The target is an acyl carrier protein, a small helical protein that ferries growing acyl chains between enzymes. The site of interest is a stretch of helices and connecting loops where a hydrophobic patch is bordered by acidic side chains.

Target sequence: MSSETDPDPAVADRLERFIRHEGRVAPSDSDFDRQVDLFSAGYLDSLGLLHLITYLEQDFGVVLDDEAFIDPDFVTIDGMSRLISRALRLVGPETQADVAR

The binder is an 80-residue helical minibinder with this starting sequence: SKLSRKLKTLLSALAIAQANPGSGNVKELVISAFDAFFADADEEDEEEIRRAEKLLKIIFSNPNDRPYYELFLKYKKAKQ

This is the structural model for those sequences.
């Protein structure tokens, strides 16, 4: 049972898979983990970020606002997972297919 | 609320530059995007510029985008 401060494992797993592909992370790269700063370590640049924004909208149904992009959590997979998990609780893609209220 | 149109345009120009690193015209594309971003004298742009600076600081921590950080700072200084 995870605490409310832990990232959702399913979200983190999907993000890691996307980031490994996008950043061309070598299987032998022992420096890559869910705590590394993706930008300063070189795994994401402006192109990767644009692809990530598109991926979040298409695959998670999540549109992060400007404040999310400057949140300190945004730069790591674990931090992004927390931000995305919070956004998903507001929408709930699998638990709620409600029409407009 | 969402990533503003001006920020998205600027991000797109930077992304095109990264997709085409040897092209001679991508720097001009980025310059044009900065020009357009700072062209309006609207007071609402101050908040957009502050958000842009924070996001660009994160992006520019990647060496691939860092050369455009100095260009951004030049445009920011010129606006003052």
């Amino acid at each position: 049972m995870s605490s409310e401060t832990d990232p959702d494992p399913a979200v983190a797993d999907r993000l890691e898979r996307f980031i490994r592909h996008e950043g061309r992370v070598a299987p032998s790269d022992s420096d890559f983990d869910r705590q590394v700063d993706l930008f300063s370590a070189g795994y994401l640049d402006s192109l990767g970020l644009l692809h990530l924004i598109t991926y979040l909208e298409q695959d998670f149904g999540v549109v992060l606002d400007d404040e999310a992009f400057i949140d300190p959590d945004f730069v790591t997979i674990d931090g992004m997972s927390r931000l995305i998990s919070r956004a998903l609780r507001l929408v709930g893609p699998e638990t709620q297919a409600d029409v407009a209220r | 609320s969402k990533l503003s149109r001006k920020l998205k345009t600027l991000l797109s120009a930077l992304a095109i530059a990264q997709a085409n690193p040897g092209s001679g015209n991508v720097k001009e594309l980025v310059i044009s995007a900065f020009d357009a971003f700072f062209a309006d004298a609207d007071e609402e742009d101050e908040e957009e510029i502050r958000r842009a600076e924070k996001l660009l600081k994160i992006i520019f921590s990647n060496p691939n985008d860092r050369p455009y950080y100095e260009l951004f700072l030049k445009y920011k200084k010129a606006k003052q």

All structures and binding effects described here are inferred by computation, not observed in experiments.

At the start, the binder's first helix lays L11 against target S46, L49 and L50, while its third helix sets L55 on target F69 and I58 on target F39 and V75. In the following loop, binder N62, N64 and D65 hydrogen-bond to the target segment from L44 to S46. Each new design mutates the working design, the best one so far.

The first design, A15→N, is predicted to bind far worse. Binder A15 only grazes target L47, yet with asparagine there the model finds no reliable placement for the binder. A larger, polar side chain may be hard to accommodate beside that leucine, though there are no new contacts to confirm this.

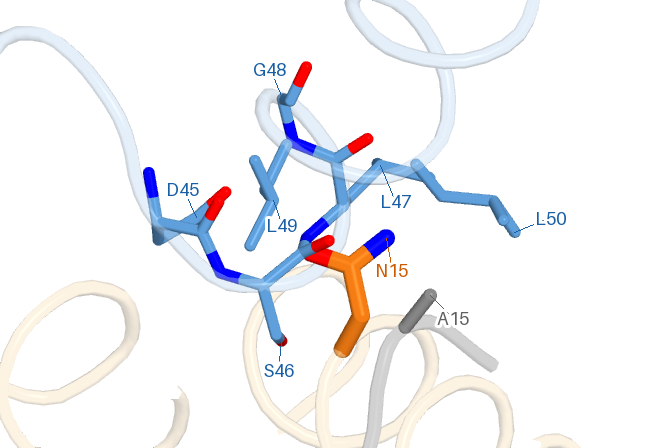
A15→N laid onto the earlier pose near target S46, L47 and L50, with the old side chain gray, the new one orange and target residues blue. Only one of the repeated predictions is pictured each time, with dashes for its possible hydrogen bonds; the text follows the consensus of the predictions, so the two can differ.

L7→D is inferior by the score. The binder's leucine has no consistent target contact, and the aspartate merely brushes target F69. Although binder Q18 gains a hydrogen bond to target D45, a carboxylate near an aromatic ring and an acidic border is probably costly.

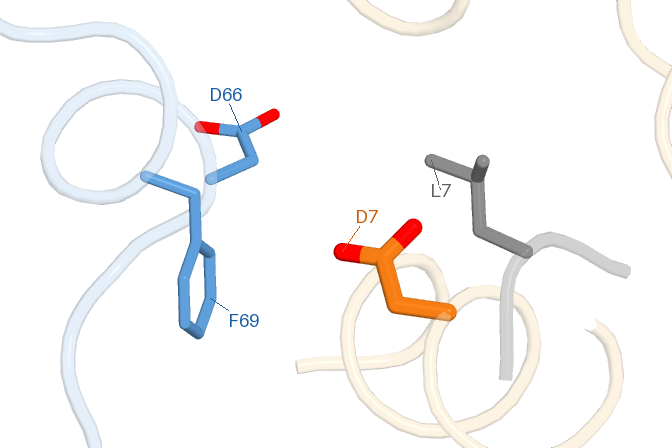
L7→D beside target D66 and F69.

With S1→R/Q18→L, predicted binding is worse. Binder residue 1 trades a glancing contact with target D66 for equally faint ones with target V63 and D65, while the new leucine packs against target S46 and L47. The binder shifts: its L3 and L14 gain contacts, but its L11 leaves target S46 and L49, and its I58 leaves target F39. The new packing apparently fails to repay those losses.

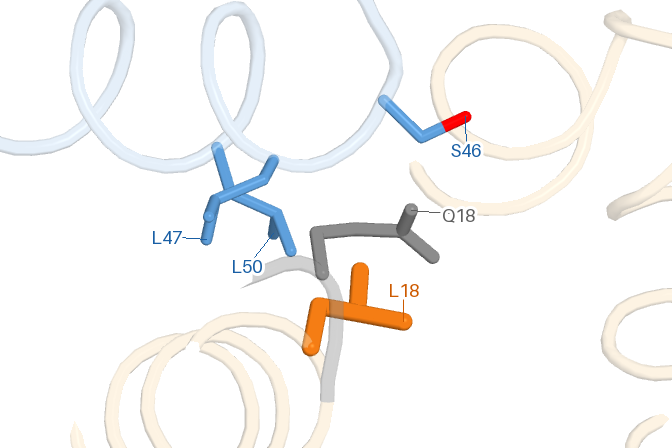
Q18→L near target S46, L47 and L50, with the old binder laid onto the new pose.

K2→L leaves the score about level. The binder's lysine only skims target D66, and the leucine makes no lasting contact, so this side chain seems to contribute little. The starting sequence remains the working design.

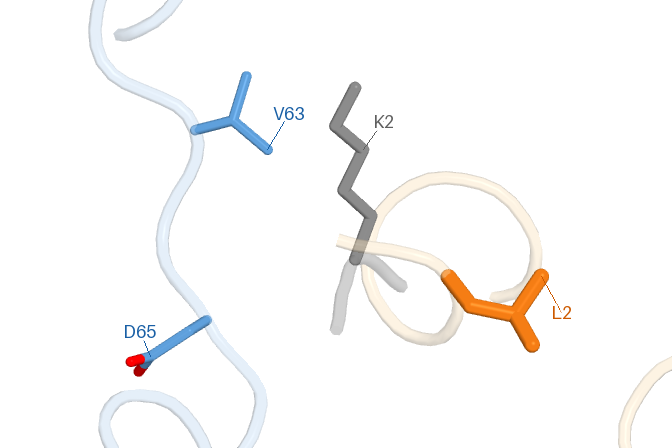
K2→L near target V63 and D65.

S4→R is predicted to bind far better. Where the binder's serine hardly reaches target D66, arginine forms a salt bridge with target E57, packs against target V63 and F69, and hydrogen-bonds through its backbone to D66. Binder N62 also gains contact with target G42. Arginine plausibly suits this border because its long aliphatic stem can cover hydrophobic surface while its charged tip meets an acid. This becomes the working design.

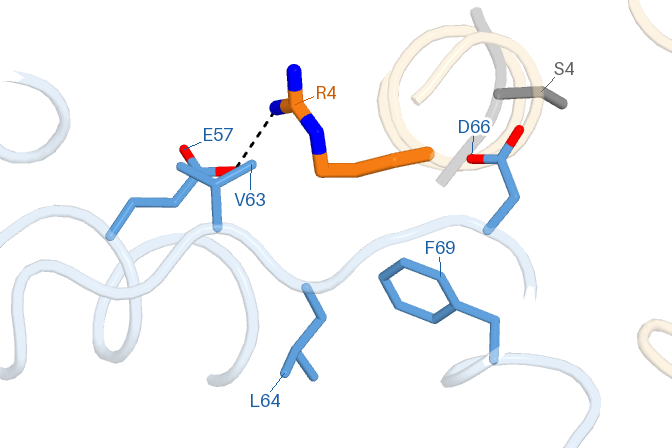
S4→R among target E57, V63, D66 and F69, with the old binder laid onto the new pose.

The design carrying N64→Y is far inferior by the score. Binder N64 packs against target D45 and hydrogen-bonds to it, whereas tyrosine only brushes D45 and target G42. The backbone bond from binder R4 to target D66 also disappears. A compact amide seems to reach the aspartate in a way that a bulky ring cannot.

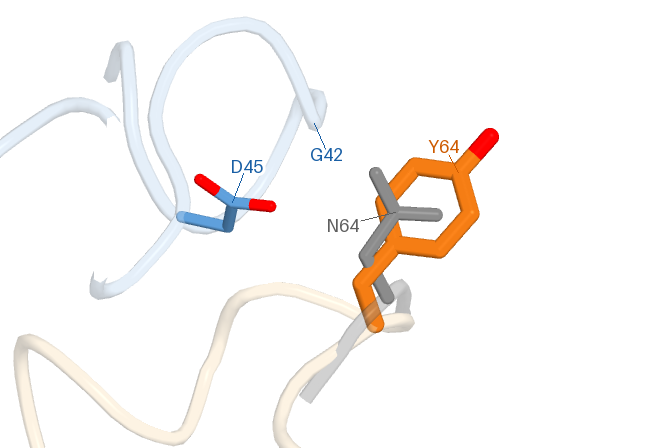
N64→Y beside target G42 and D45.

For L3→M, the prediction is worse binding. Methionine still packs against target D66, but the backbone hydrogen bond that binder L3 makes to it is lost, and a new contact between binder K8 and target L50 does not compensate. The more flexible side chain may seat the start of the helix less well.

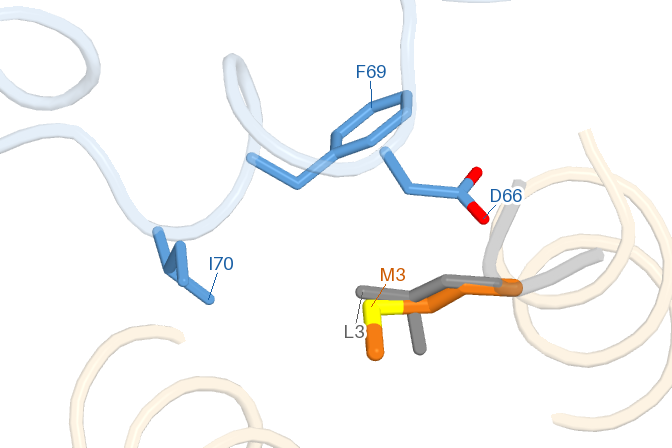
L3→M near target D66, F69 and I70.

D65→E is also inferior by the score. Binder D65 hydrogen-bonds to both the side chain and backbone of target S46, despite lying near the like charge of target D45. Glutamate keeps those bonds and now packs against D45. Some packing is gained along the first helix, but binder L3 and R4 lose their backbone bonds to target D66, and binder I59 leaves S46. One extra methylene may be enough to nudge the binder out of register.

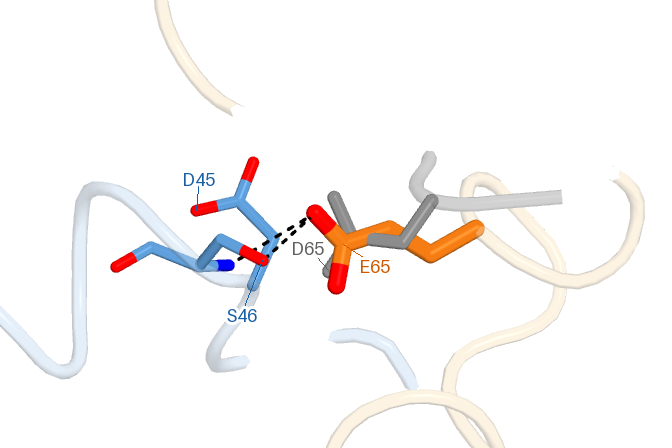
D65→E beside target D45 and S46.

The pair I58→T/A78→S is predicted to bind better. Threonine packs against target F39, as the binder's isoleucine does in the working design, and binder residue 78 has no regular target contact as either alanine or serine. The contacts do not explain the gain, and neither mutation is tested alone. Both join R4 in the working design.

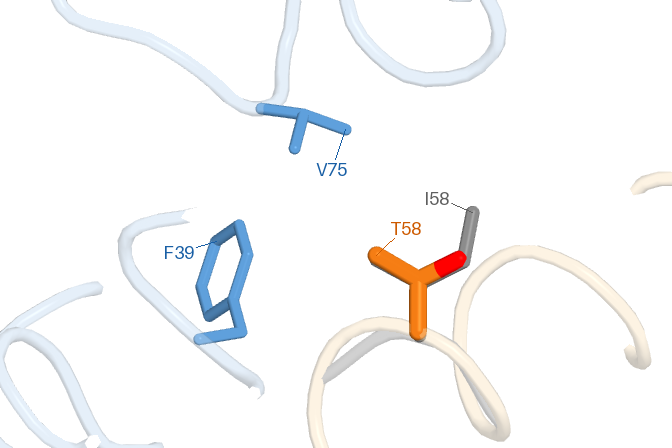
I58→T near target F39 and V75.

R4→E/S12→W proves inferior by the score. At binder position 4, glutamate still packs against target V63 and F69 and adds I53, but the backbone bond to target D66 is gone and the salt bridge to target E57 gives way to like charges. Tryptophan packs against target L50, which binder S12 only grazes. Charge reversal is a plausible cause, although the paired mutations cannot be separated.

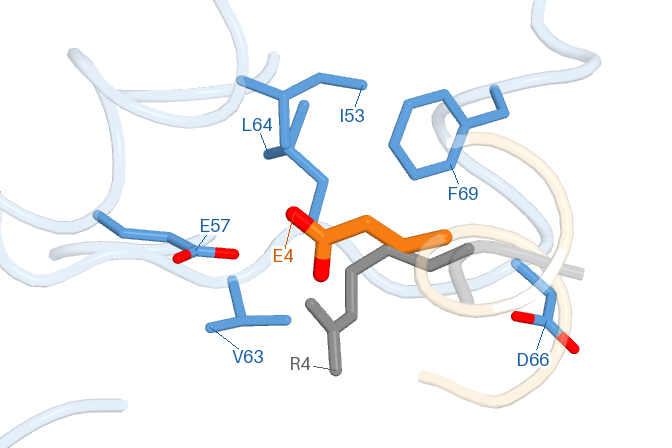
R4→E among target I53, E57, V63, D66 and F69.

Q18→K makes essentially no difference to predicted binding, and the working design keeps its glutamine. Lysine replaces a faint contact with target L47 by a salt bridge to target D45. An ion pair at the edge of an interface may gain little more than it costs to displace water and restrain a flexible side chain.

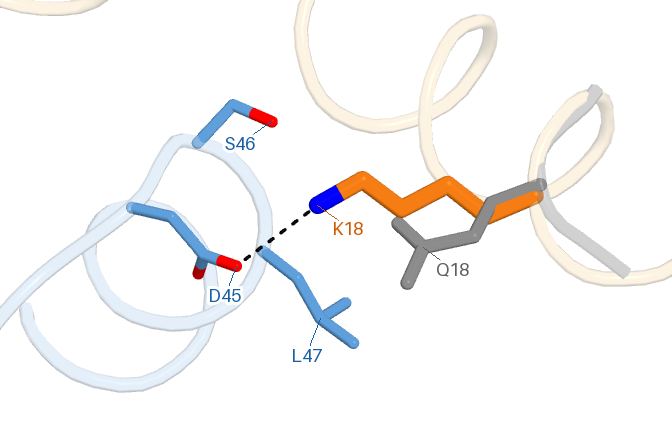
Q18→K near target D45, S46 and L47.

By the score, L55→K is far inferior. Binder L55 rests on target F69. Lysine keeps that contact, adds target I70 and hydrogen-bonds to the backbone of target F74, while binder N62 loses its packing on target F39 and G42. The likely problem is a charge placed among hydrophobic residues, where one hydrogen bond is a poor substitute for water.

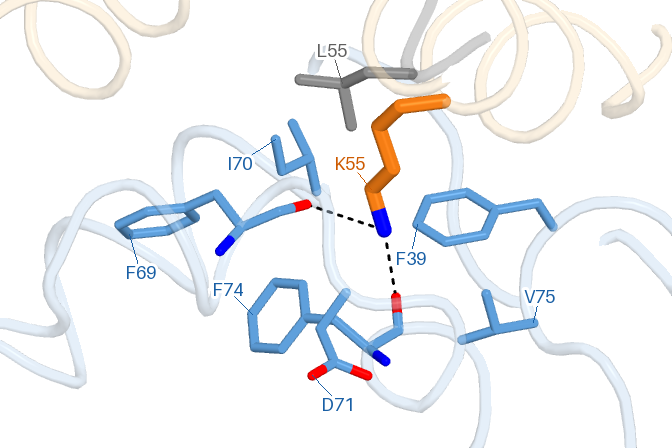
L55→K among target F39, F69, I70 and F74.

N62→R/D65→Q is predicted to bind far worse. In the working design, binder N62 fits against target F39, G42 and D45 and hydrogen-bonds to the backbone of target L44, while binder D65 holds target S46. With both replaced, no trustworthy pose emerges. Removing the like charge next to D45 does not rescue the pair, perhaps because this loop depends on short side chains.

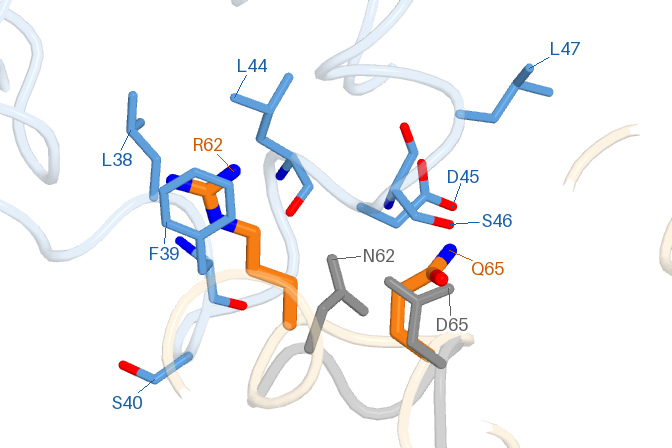
N62→R/D65→Q laid onto the earlier pose near target F39, L44, D45 and S46.

L11→A/Q18→M comes out far inferior by the score. Binder L11 spans target S46, L49 and L50, and alanine no longer reaches L49. Methionine loses the slight contact that binder Q18 has with target L47. Neighbours rearrange too, with binder L7 moving from target F69 to L49. An underfilled hydrophobic patch is a reasonable explanation, though the methionine may share the blame.

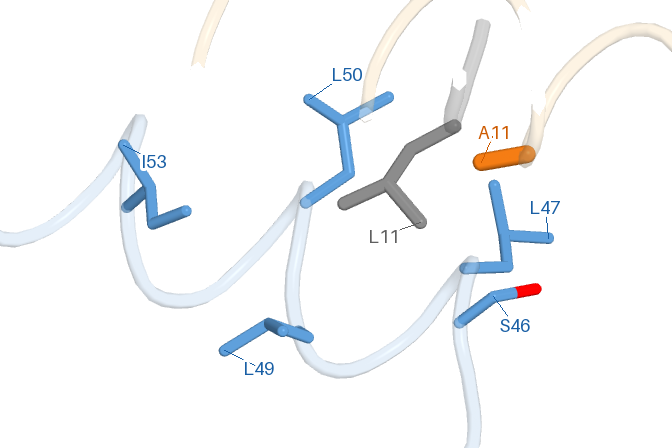
L11→A against target S46, L49, L50 and I53.

Predicted binding is worse for K8→L/L14→V. Binder K8 packs against target I53 and forms a salt bridge with target E57, and leucine retains only the packing. Valine sits more closely against target S46 than binder L14 does, but binder I59 loses that serine. The result is consistent with a useful second positive charge at E57, without isolating it.

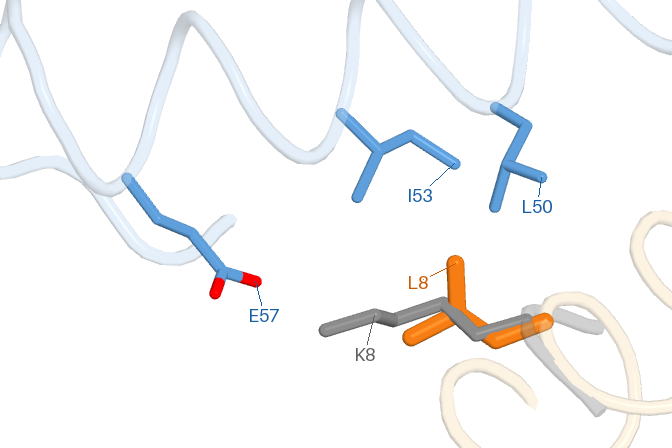
K8→L near target L50, I53 and E57.

A15→F/L55→F is far inferior by the score. Both rings add contacts: binder F15 packs against target L47, which alanine only grazes, and binder F55 reaches target L49 and F74 as well as the original F69. The contacts alone do not account for the drop. Crowding is possible at either position, and would fit the earlier result with asparagine at binder position 15.

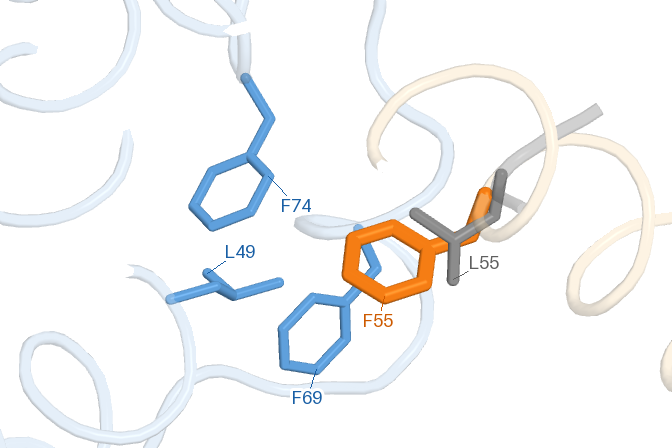
L55→F among target L49, F69 and F74.

Combining L3→V/D65→E gives far worse predicted binding. Valine loses both the packing and the backbone bond that binder L3 makes with target D66. Glutamate again keeps the hydrogen bonds to target S46 while pressing on target D45, and binder N62 loses target F39 and G42. D65→E is already unfavorable alone on an earlier working design, and valine, a poor helix former, may add to the cost.

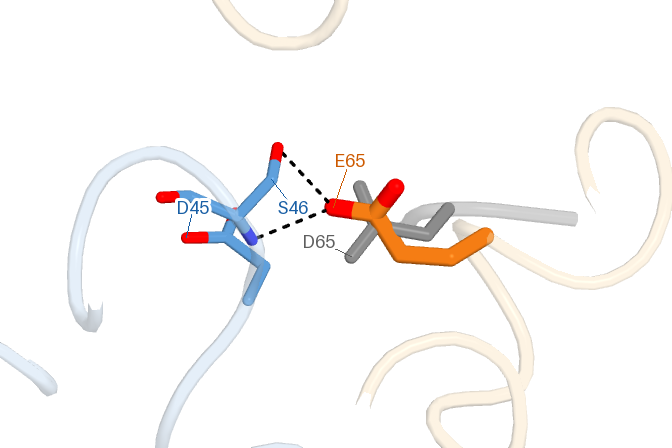
D65→E next to target D45 and S46.

Q18→V/N62→K is predicted to bind far worse, and the model cannot place the binder reliably. Binder Q18 has only a marginal contact with target L47, whereas binder N62 nestles against the target loop and bonds to the backbone of its L44. Suspicion therefore falls on the lysine, echoing the design with arginine there, but neither mutation of N62 is tested alone.

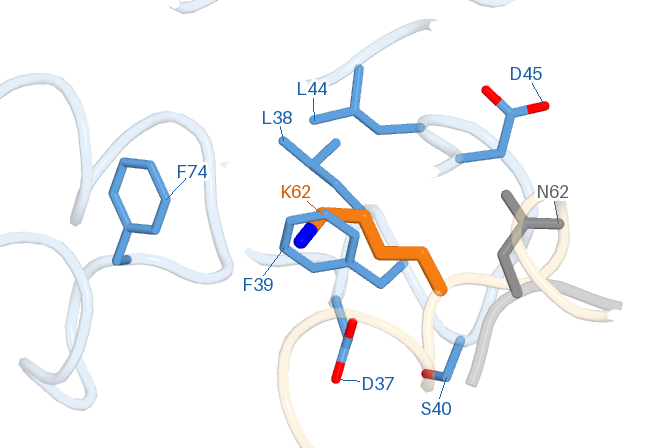
N62→K laid onto the earlier pose near target F39, S40, L44 and D45.

The best design overall carries S4→R/I58→T/A78→S. It is far superior to the start by the score, and its interface is modelled with confidence.

Final sequence: SKLRRKLKTLLSALAIAQANPGSGNVKELVISAFDAFFADADEEDEEEIRRAEKLLKTIFSNPNDRPYYELFLKYKKSKQ

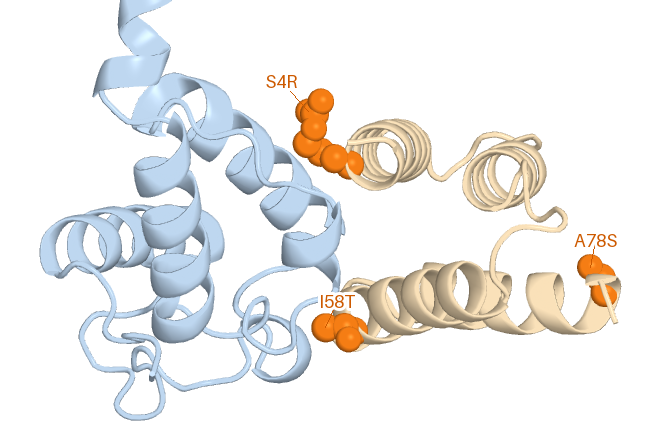
The final complex, with the target pale blue, the binder pale orange and the side chains that differ from the start as orange spheres.

For this target, the predictions favor a binder that covers the hydrophobic patch with aliphatic side chains and meets its acidic border with long, basic ones. The clearest gain comes from binder R4, which pairs with target E57 while lying across V63 and F69. Binder K8 shares that glutamate, binder R51 pairs with target E67, and the first binder residues, including L3, hold target D66 through their backbone. Over the patch, the favored arrangement has binder L7 and L55 on target F69, binder L11 and I59 on target L49, and binder T58 on target F39.

Along target S40 to S46, the predictions favor short polar side chains, with binder S61, N62, N64 and D65 supplying the hydrogen bonds. They disfavor lengthening the last three, enlarging binder A15, replacing binder L3 or placing charges at binder positions 7 and 55. Paired mutations also caution against shrinking binder L11 or giving up positive charge near target E57. Added contacts alone are a poor guide, since several designs gain them and are still predicted to bind worse.